# Shaping a minibinder against holo-[acyl-carrier-protein] synthase

A tryptophan sits on a helix of holo-[acyl-carrier-protein] synthase from Metamycoplasmataceae, in a site it shares with several phenylalanines, lysines and arginines. This surface is our target, and the binder is a helical miniprotein of 93 residues.

Target sequence: MYNLKMIGVDLTKISRFKNKSEKFAKRILSHEEFEKWEINKDHSFLATRWAIKEAIYKADNNFFEFSKINVKKDNYYWFQNFYISVSHEGDLIIAFVIKKEKNESQN

Starting binder: GDEELEREYLEAIDELFDIVEEAVRRETEGESEEVREELLEIVRELRIADKNLARELFRQLREDPDDEWREFLREEVEAGREAREALEEALNQ

Co-folded model of the target and the binder:
């Protein structure tokens, strides 16, 4: 049986995030993310973080305050114990999230 | 007001998930009742999660009214209705 509380998926349009104010961005972005965004106000960056955080919330409802979620990106996106995958095609972006919290991982 | 937009948002979620449940029922006609009910329970949990997120987004709007945020949430209502129409059309094929 799947536990979909561990999985979240979100789809959004990148163009919806064009020309958004700093106030709008601060509702979605952590302080660290905001500092990165404000350099060039890249709407794709903003759209990606919105999609990821919606997916995180669907995987774990405790994460309802998006500005407190600081999504890291090295080779991959990550936050705490979430695996995060992002794909986009043209104007569409999809974020897929899996929470790694299993009893076995505690060992 | 914003209370009416919140009702529209929650209603759009409910309308979409009603069609999603219908899709699951049709796509699982050949499966055991146990499989079908597990999938329907998953869909119901997703509906609850989406509605709870919506309520949080509108709480933020009430705490700090903002036309840009309000319009973004209105766009979500229209996107949800478009998704419902697309799924409903697919089911009728």
């Amino acid at each position: 049986m799947y536990n979909l509380k561990m999985i979240g998926v979100d789809l959004t349009k990148i163009s919806r995030f064009k020309n958004k104010s700093e106030k709008f961005a601060k509702r979605i972005l952590s302080h660290e993310e905001f500092e990165k965004w404000e350099i060039n106000k890249d709407h794709s960056f903003l759209a990606t973080r919105w999609a990821i955080k919606e997916a995180i919330y669907k995987a774990d409802n405790n994460f309802f305050e998006f500005s407190k979620i600081n999504v890291k990106k090295d080779n991959y996106y990550w936050f705490q114990n979430f695996y995060i995958s992002v794909s986009h095609e043209g104007d569409l972006i999809i974020a897929f999230v899996i929470k790694k919290e299993k009893n076995e991982s505690q060992n | 007001g914003d209370e009416e937009l919140e009702r529209e948002y929650l209603e759009a979620i409910d309308e979409l998930f009603d069609i999603v449940e219908e899709a699951v029922r049709r796509e699982t006609e050949g499966e055991s009742e146990e499989v079908r009910e597990e999938l329907l329970e998953i869909v119901r949990e997703l509906r609850i999660a989406d509605k709870n997120l919506a309520r949080e987004l509108f709480r933020q709007l009430r705490e700090d009214p903002d036309d840009e945020w309000r319009e973004f949430l209105r766009e979500e209502v229209e996107a949800g209705r478009e998704a419902r129409e697309a799924l409903e059309e697919a089911l009728n094929q």

All structures and effects described here come from a computational model, so they are plausible predictions that no experiment has checked.

The tryptophan is the target's W50. At the start, binder L57 on helix 2 and binder W69 and F72 on helix 3 lie against it. Each design mutates the template, meaning the best binder so far, and is compared with it.

## Along helices 2 and 3

E45D is predicted to leave binding to the target unchanged. The glutamate on binder helix 2 only grazes target K5, while the shorter aspartate rests against it. The charge is the same and no salt bridge forms, which may be why the template is not bettered. E45 stays.

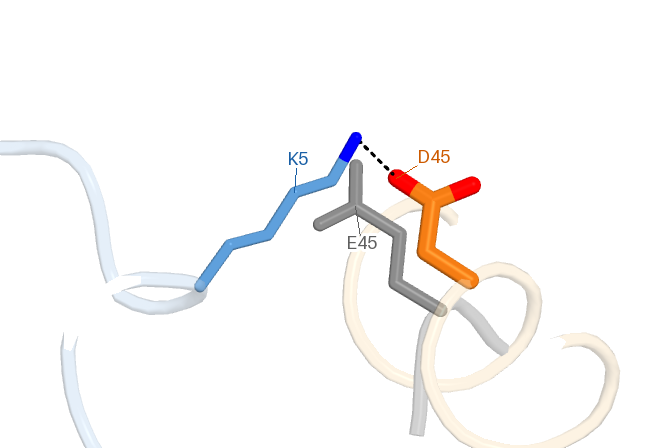
E45D beside target K5, with the old side chain in gray, the new one in orange and target residues in blue. Each close-up shows one of several predicted models, with close polar atoms joined by dashes; the text goes by what most predictions agree on, which may be fewer bonds.

In terms of binding the target, A79L presumably makes the binder superior to the template. The alanine on helix 3 has no lasting contact, whereas leucine reaches target K13 and R16. Lysine and arginine carry their charges on long hydrocarbon stems, and covering those stems with a nonpolar side chain is a likely source of the gain. A79L joins the template.

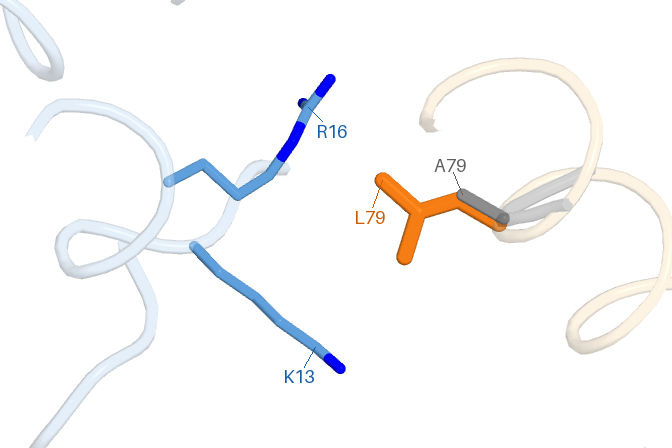
A79L with target K13 and R16.

The E38A mutant should bind the target much as the template does. Neither side chain at this helix 2 position keeps hold of the target, so removing the charge appears to have little to act on. The template keeps E38.

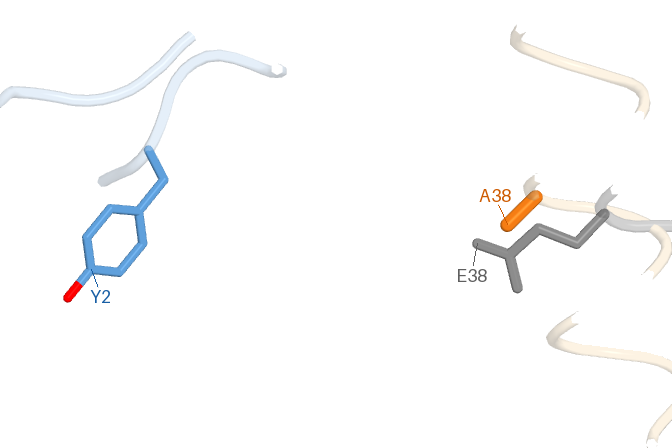
E38A with target Y2.

## The aromatic patch and R16

E76Q is worth a look, because it removes a charge without moving predicted binding. The binder's glutamate forms a salt bridge with target R16 but also sits near the negative target E54. Glutamine escapes that repulsion, and instead hydrogen-bonds to R16 and lies against it. The loss and the relief may cancel, and E76 stays.

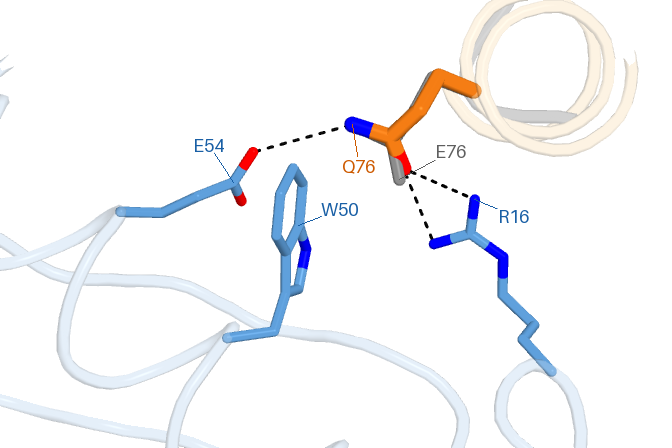
E76Q with target R16, W50 and E54.

F72D is predicted to make the binder far inferior to the template. The phenylalanine nestles among target R16, F17, F24 and W50, with a backbone hydrogen bond to R16. Aspartate forms salt bridges with target R16 and K20, but of the aromatic residues it touches only F24. Contacts also shift as far away as binder L53 and D64.

The likely lesson is that new salt bridges cannot pay for taking a ring out of a hydrophobic cluster and leaving a charge in its place. F72 is retained.

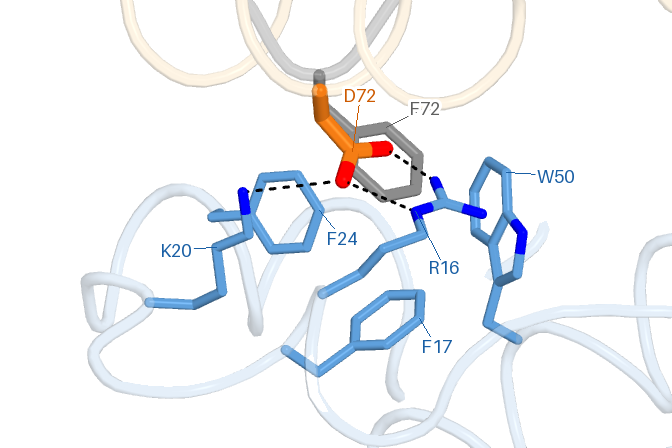
F72D among target R16, F17, K20, F24 and W50.

## Polar contacts around the patch

The A49S mutant should bind about as avidly as the template. Alanine on helix 2 brushes target Y57 and N61. The serine hydrogen-bonds to N61, while binder L53 loses its backbone hydrogen bond to Y57. This looks like an even trade, and A49 stays.

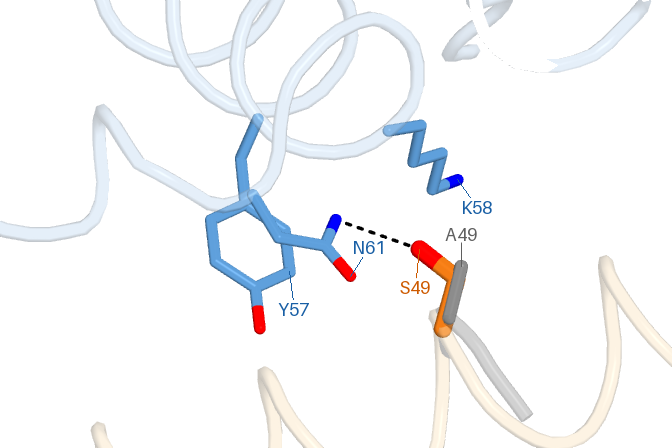
A49S with target Y57, K58 and N61.

D64E makes no appreciable difference to modelled binding. From the loop between helices 2 and 3, the aspartate forms salt bridges with target K23 and R27. The longer glutamate keeps the K23 bridge and a backbone hydrogen bond to R27, but gives up the R27 bridge. Added packing against K23, and between binder W69 and target I28, may compensate. The template keeps D64.

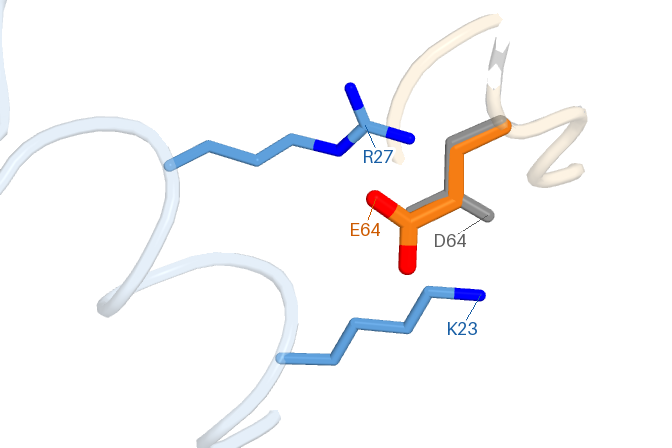
D64E with target K23 and R27.

As a binder of this target, the E68Y design is presumably inferior to the template. The glutamate on helix 3 lies against target K20 and F24 and hydrogen-bonds to both the backbone and the side chain of target S21. Tyrosine holds none of these contacts, and binder D66 also loses its grip on target K23 and R27.

A few contacts appear elsewhere, including a salt bridge from binder E82 to target K13. Even so, a bulky ring seems a poor substitute for a carboxylate that accepts closely spaced hydrogen bonds. E68 stays.

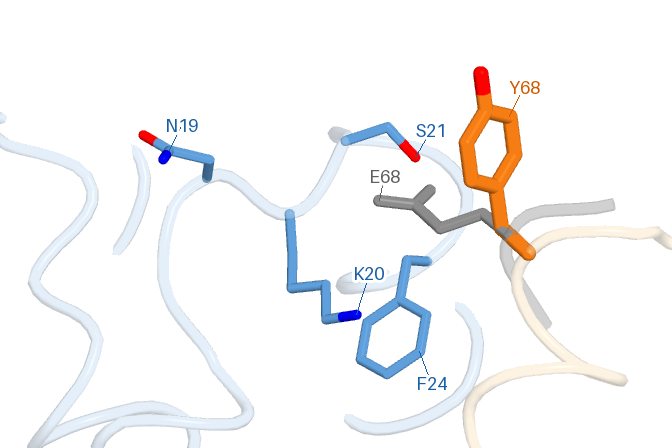
E68Y with target N19, K20, S21 and F24.

## Facing the target's Y57 and K58

The L53A mutant should hold the target about as well as the template. Leucine on helix 2 touches target E54, Y57 and F66, while alanine touches Y57 and K58 and lacks the backbone hydrogen bond to Y57.

Other binder residues adjust: N52 hydrogen-bonds to target N61, E56 meets target Y57, E82 pairs with target K13, and E76 is no longer close to target E54. These shifts may make up for the smaller side chain. L53 remains.

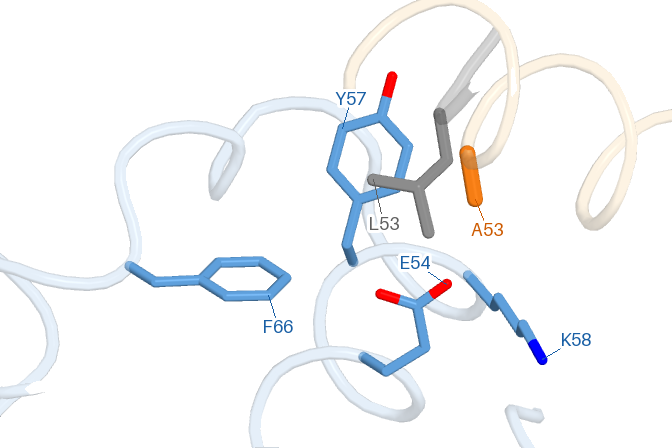
L53A with target E54, Y57, K58 and F66.

D50S deserves a look, because it is predicted to improve binding. The aspartate forms a salt bridge with target K58, which the serine hardly reaches. Binder L53 loses its backbone hydrogen bond to target Y57, and binder E82 gains the bridge to target K13.

That bridge also appears with E68Y and L53A, neither of which beats the template, so the contacts do not fully explain the gain. One possibility is that stripping water from the aspartate costs more than its salt bridge returns. D50S is carried forward.

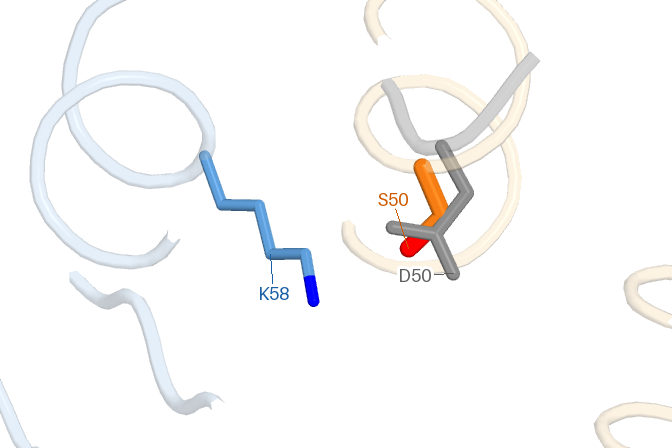
D50S with target K58.

## The margins of the interface and beyond

For binding the target, E6L presumably gives a design superior to the template. This position is on helix 1, and neither glutamate nor leucine has a lasting target contact there. Leucine favors helices and might steady the binder's own fold, but the contacts offer no explanation. E6L enters the template.

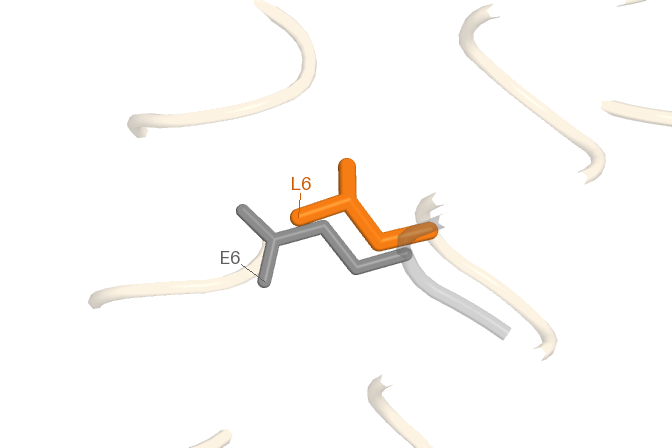
E6L, with no target residue close enough to be drawn.

The E38A mutant, now made on the updated template, should again bind about as its parent does. Position 38 still stays clear of the target. Binder L46 picks up a contact with target V9, apparently too small a change to count, and E38 stays.

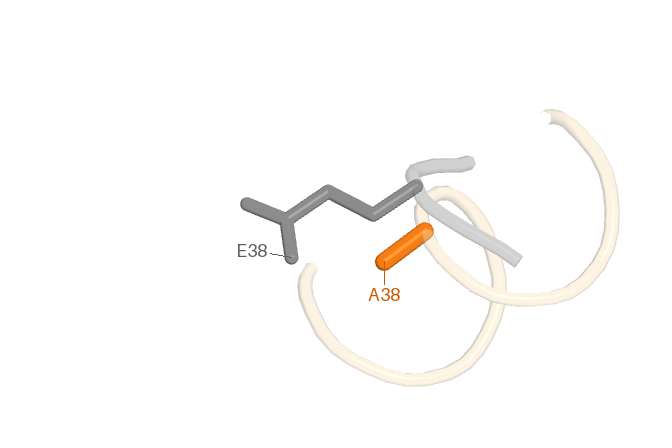
E38A, with no target residue near enough to show.

E41Q does not move computed binding. The glutamate on helix 2 has no regular partner on the target, while glutamine settles against target L4. A polar side chain touching a leucine probably buries little hydrophobic surface. The template keeps E41.

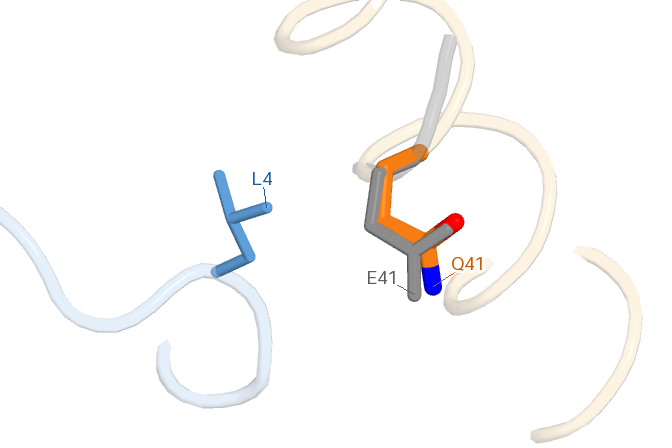
E41Q with target L4.

G1S presumably leaves the binder on par with the template. Neither glycine nor serine at the binder's N-terminus engages the target, which fits the neutral result. G1 remains.

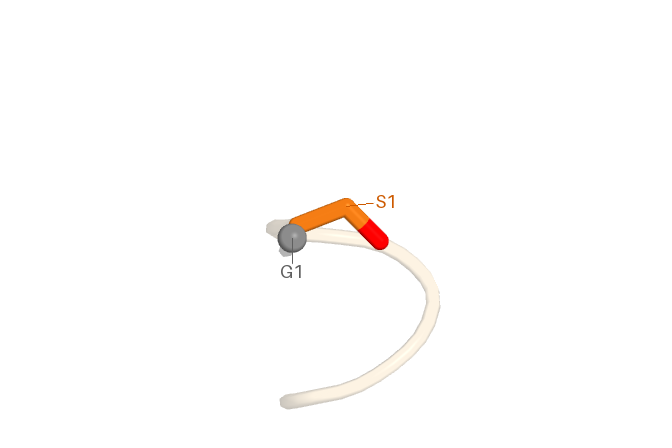
G1S, with no target residue within drawing range.

The N52G/F58M/A83V mutant is expected to bind the target more avidly than the template. On helix 2, N52 lies against target Y57 and hydrogen-bonds to target N61, whereas glycine only skims Y57. Binder position 58 has no lasting target contact as either phenylalanine or methionine.

On helix 3, A83 has no such contact either, but valine just reaches target L11, and binder L79 now packs against L11 too. A larger nonpolar patch there is a plausible benefit, but the mutations arrive together and none can be credited alone. All three are carried forward.

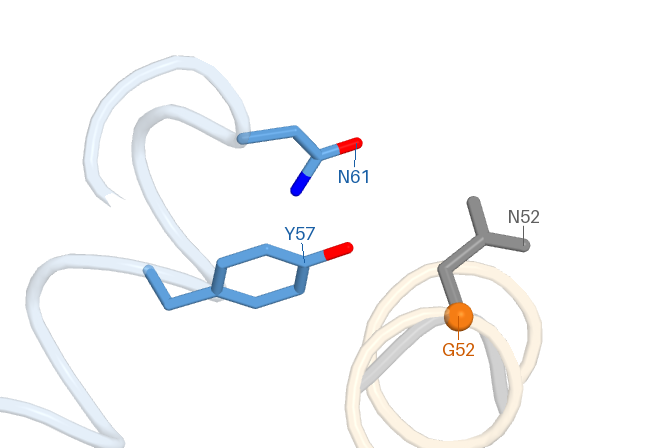
N52G with target Y57 and N61.

E45N leaves predicted binding where it is. In this template the glutamate has no persistent target contact, and asparagine only brushes target K5. As with E45D, the position seems indifferent to the swap, and E45 stays.

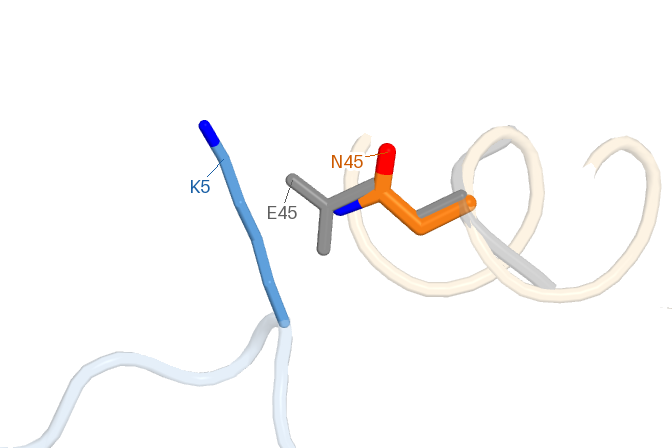
E45N with target K5.

## The interface as a whole

The best design is E6L/D50S/N52G/F58M/A79L/A83V. It is predicted to bind far better than the starting binder, and its interface is modelled with confidence.

Final binder: GDEELLREYLEAIDELFDIVEEAVRRETEGESEEVREELLEIVRELRIASKGLARELMRQLREDPDDEWREFLREEVELGREVREALEEALNQ

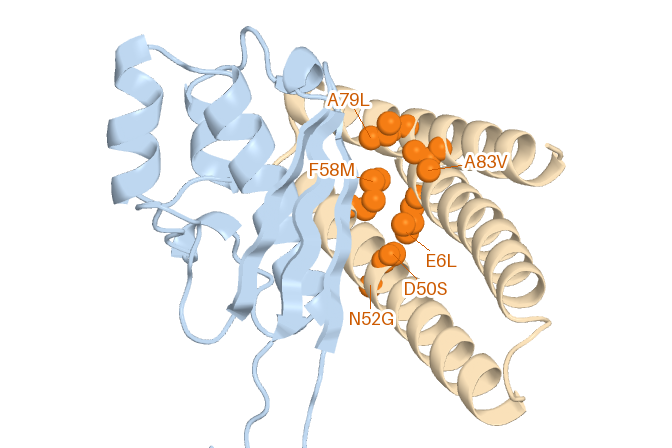
The final complex, with the target in pale blue, the binder in pale orange and the side chains that differ from the start as orange spheres.

The predictions favor a hydrophobic center, with binder L57, W69 and F72 against target W50, and the two aromatic residues also against target F24. Keep the phenylalanine at 72, where aspartate causes the largest predicted loss. Further along helix 3, leucine is preferred to alanine at 79, where it ends up covering target L11, T12 and K13.

Around this center, the favored design uses acidic side chains. Binder E68 hydrogen-bonds to target S21, and tyrosine there is best avoided. Binder D64 pairs with target K23 and R27, D66 with target R27, E75 and E76 with target R16, and E82 with target K13. Glutamate at 64 and glutamine at 76 are tolerated.

Helix 2 appears more forgiving near target Y57 and K58. Binder position 49 accepts alanine or serine, position 53 accepts leucine or alanine, and position 50 does better with a small, neutral serine than with aspartate. The predictions also favor L6, away from the interface, and G52, M58 and V83 as a set. They give little reason to chase light contacts with target L4 and K5, or to assume that an extra salt bridge makes a better binder.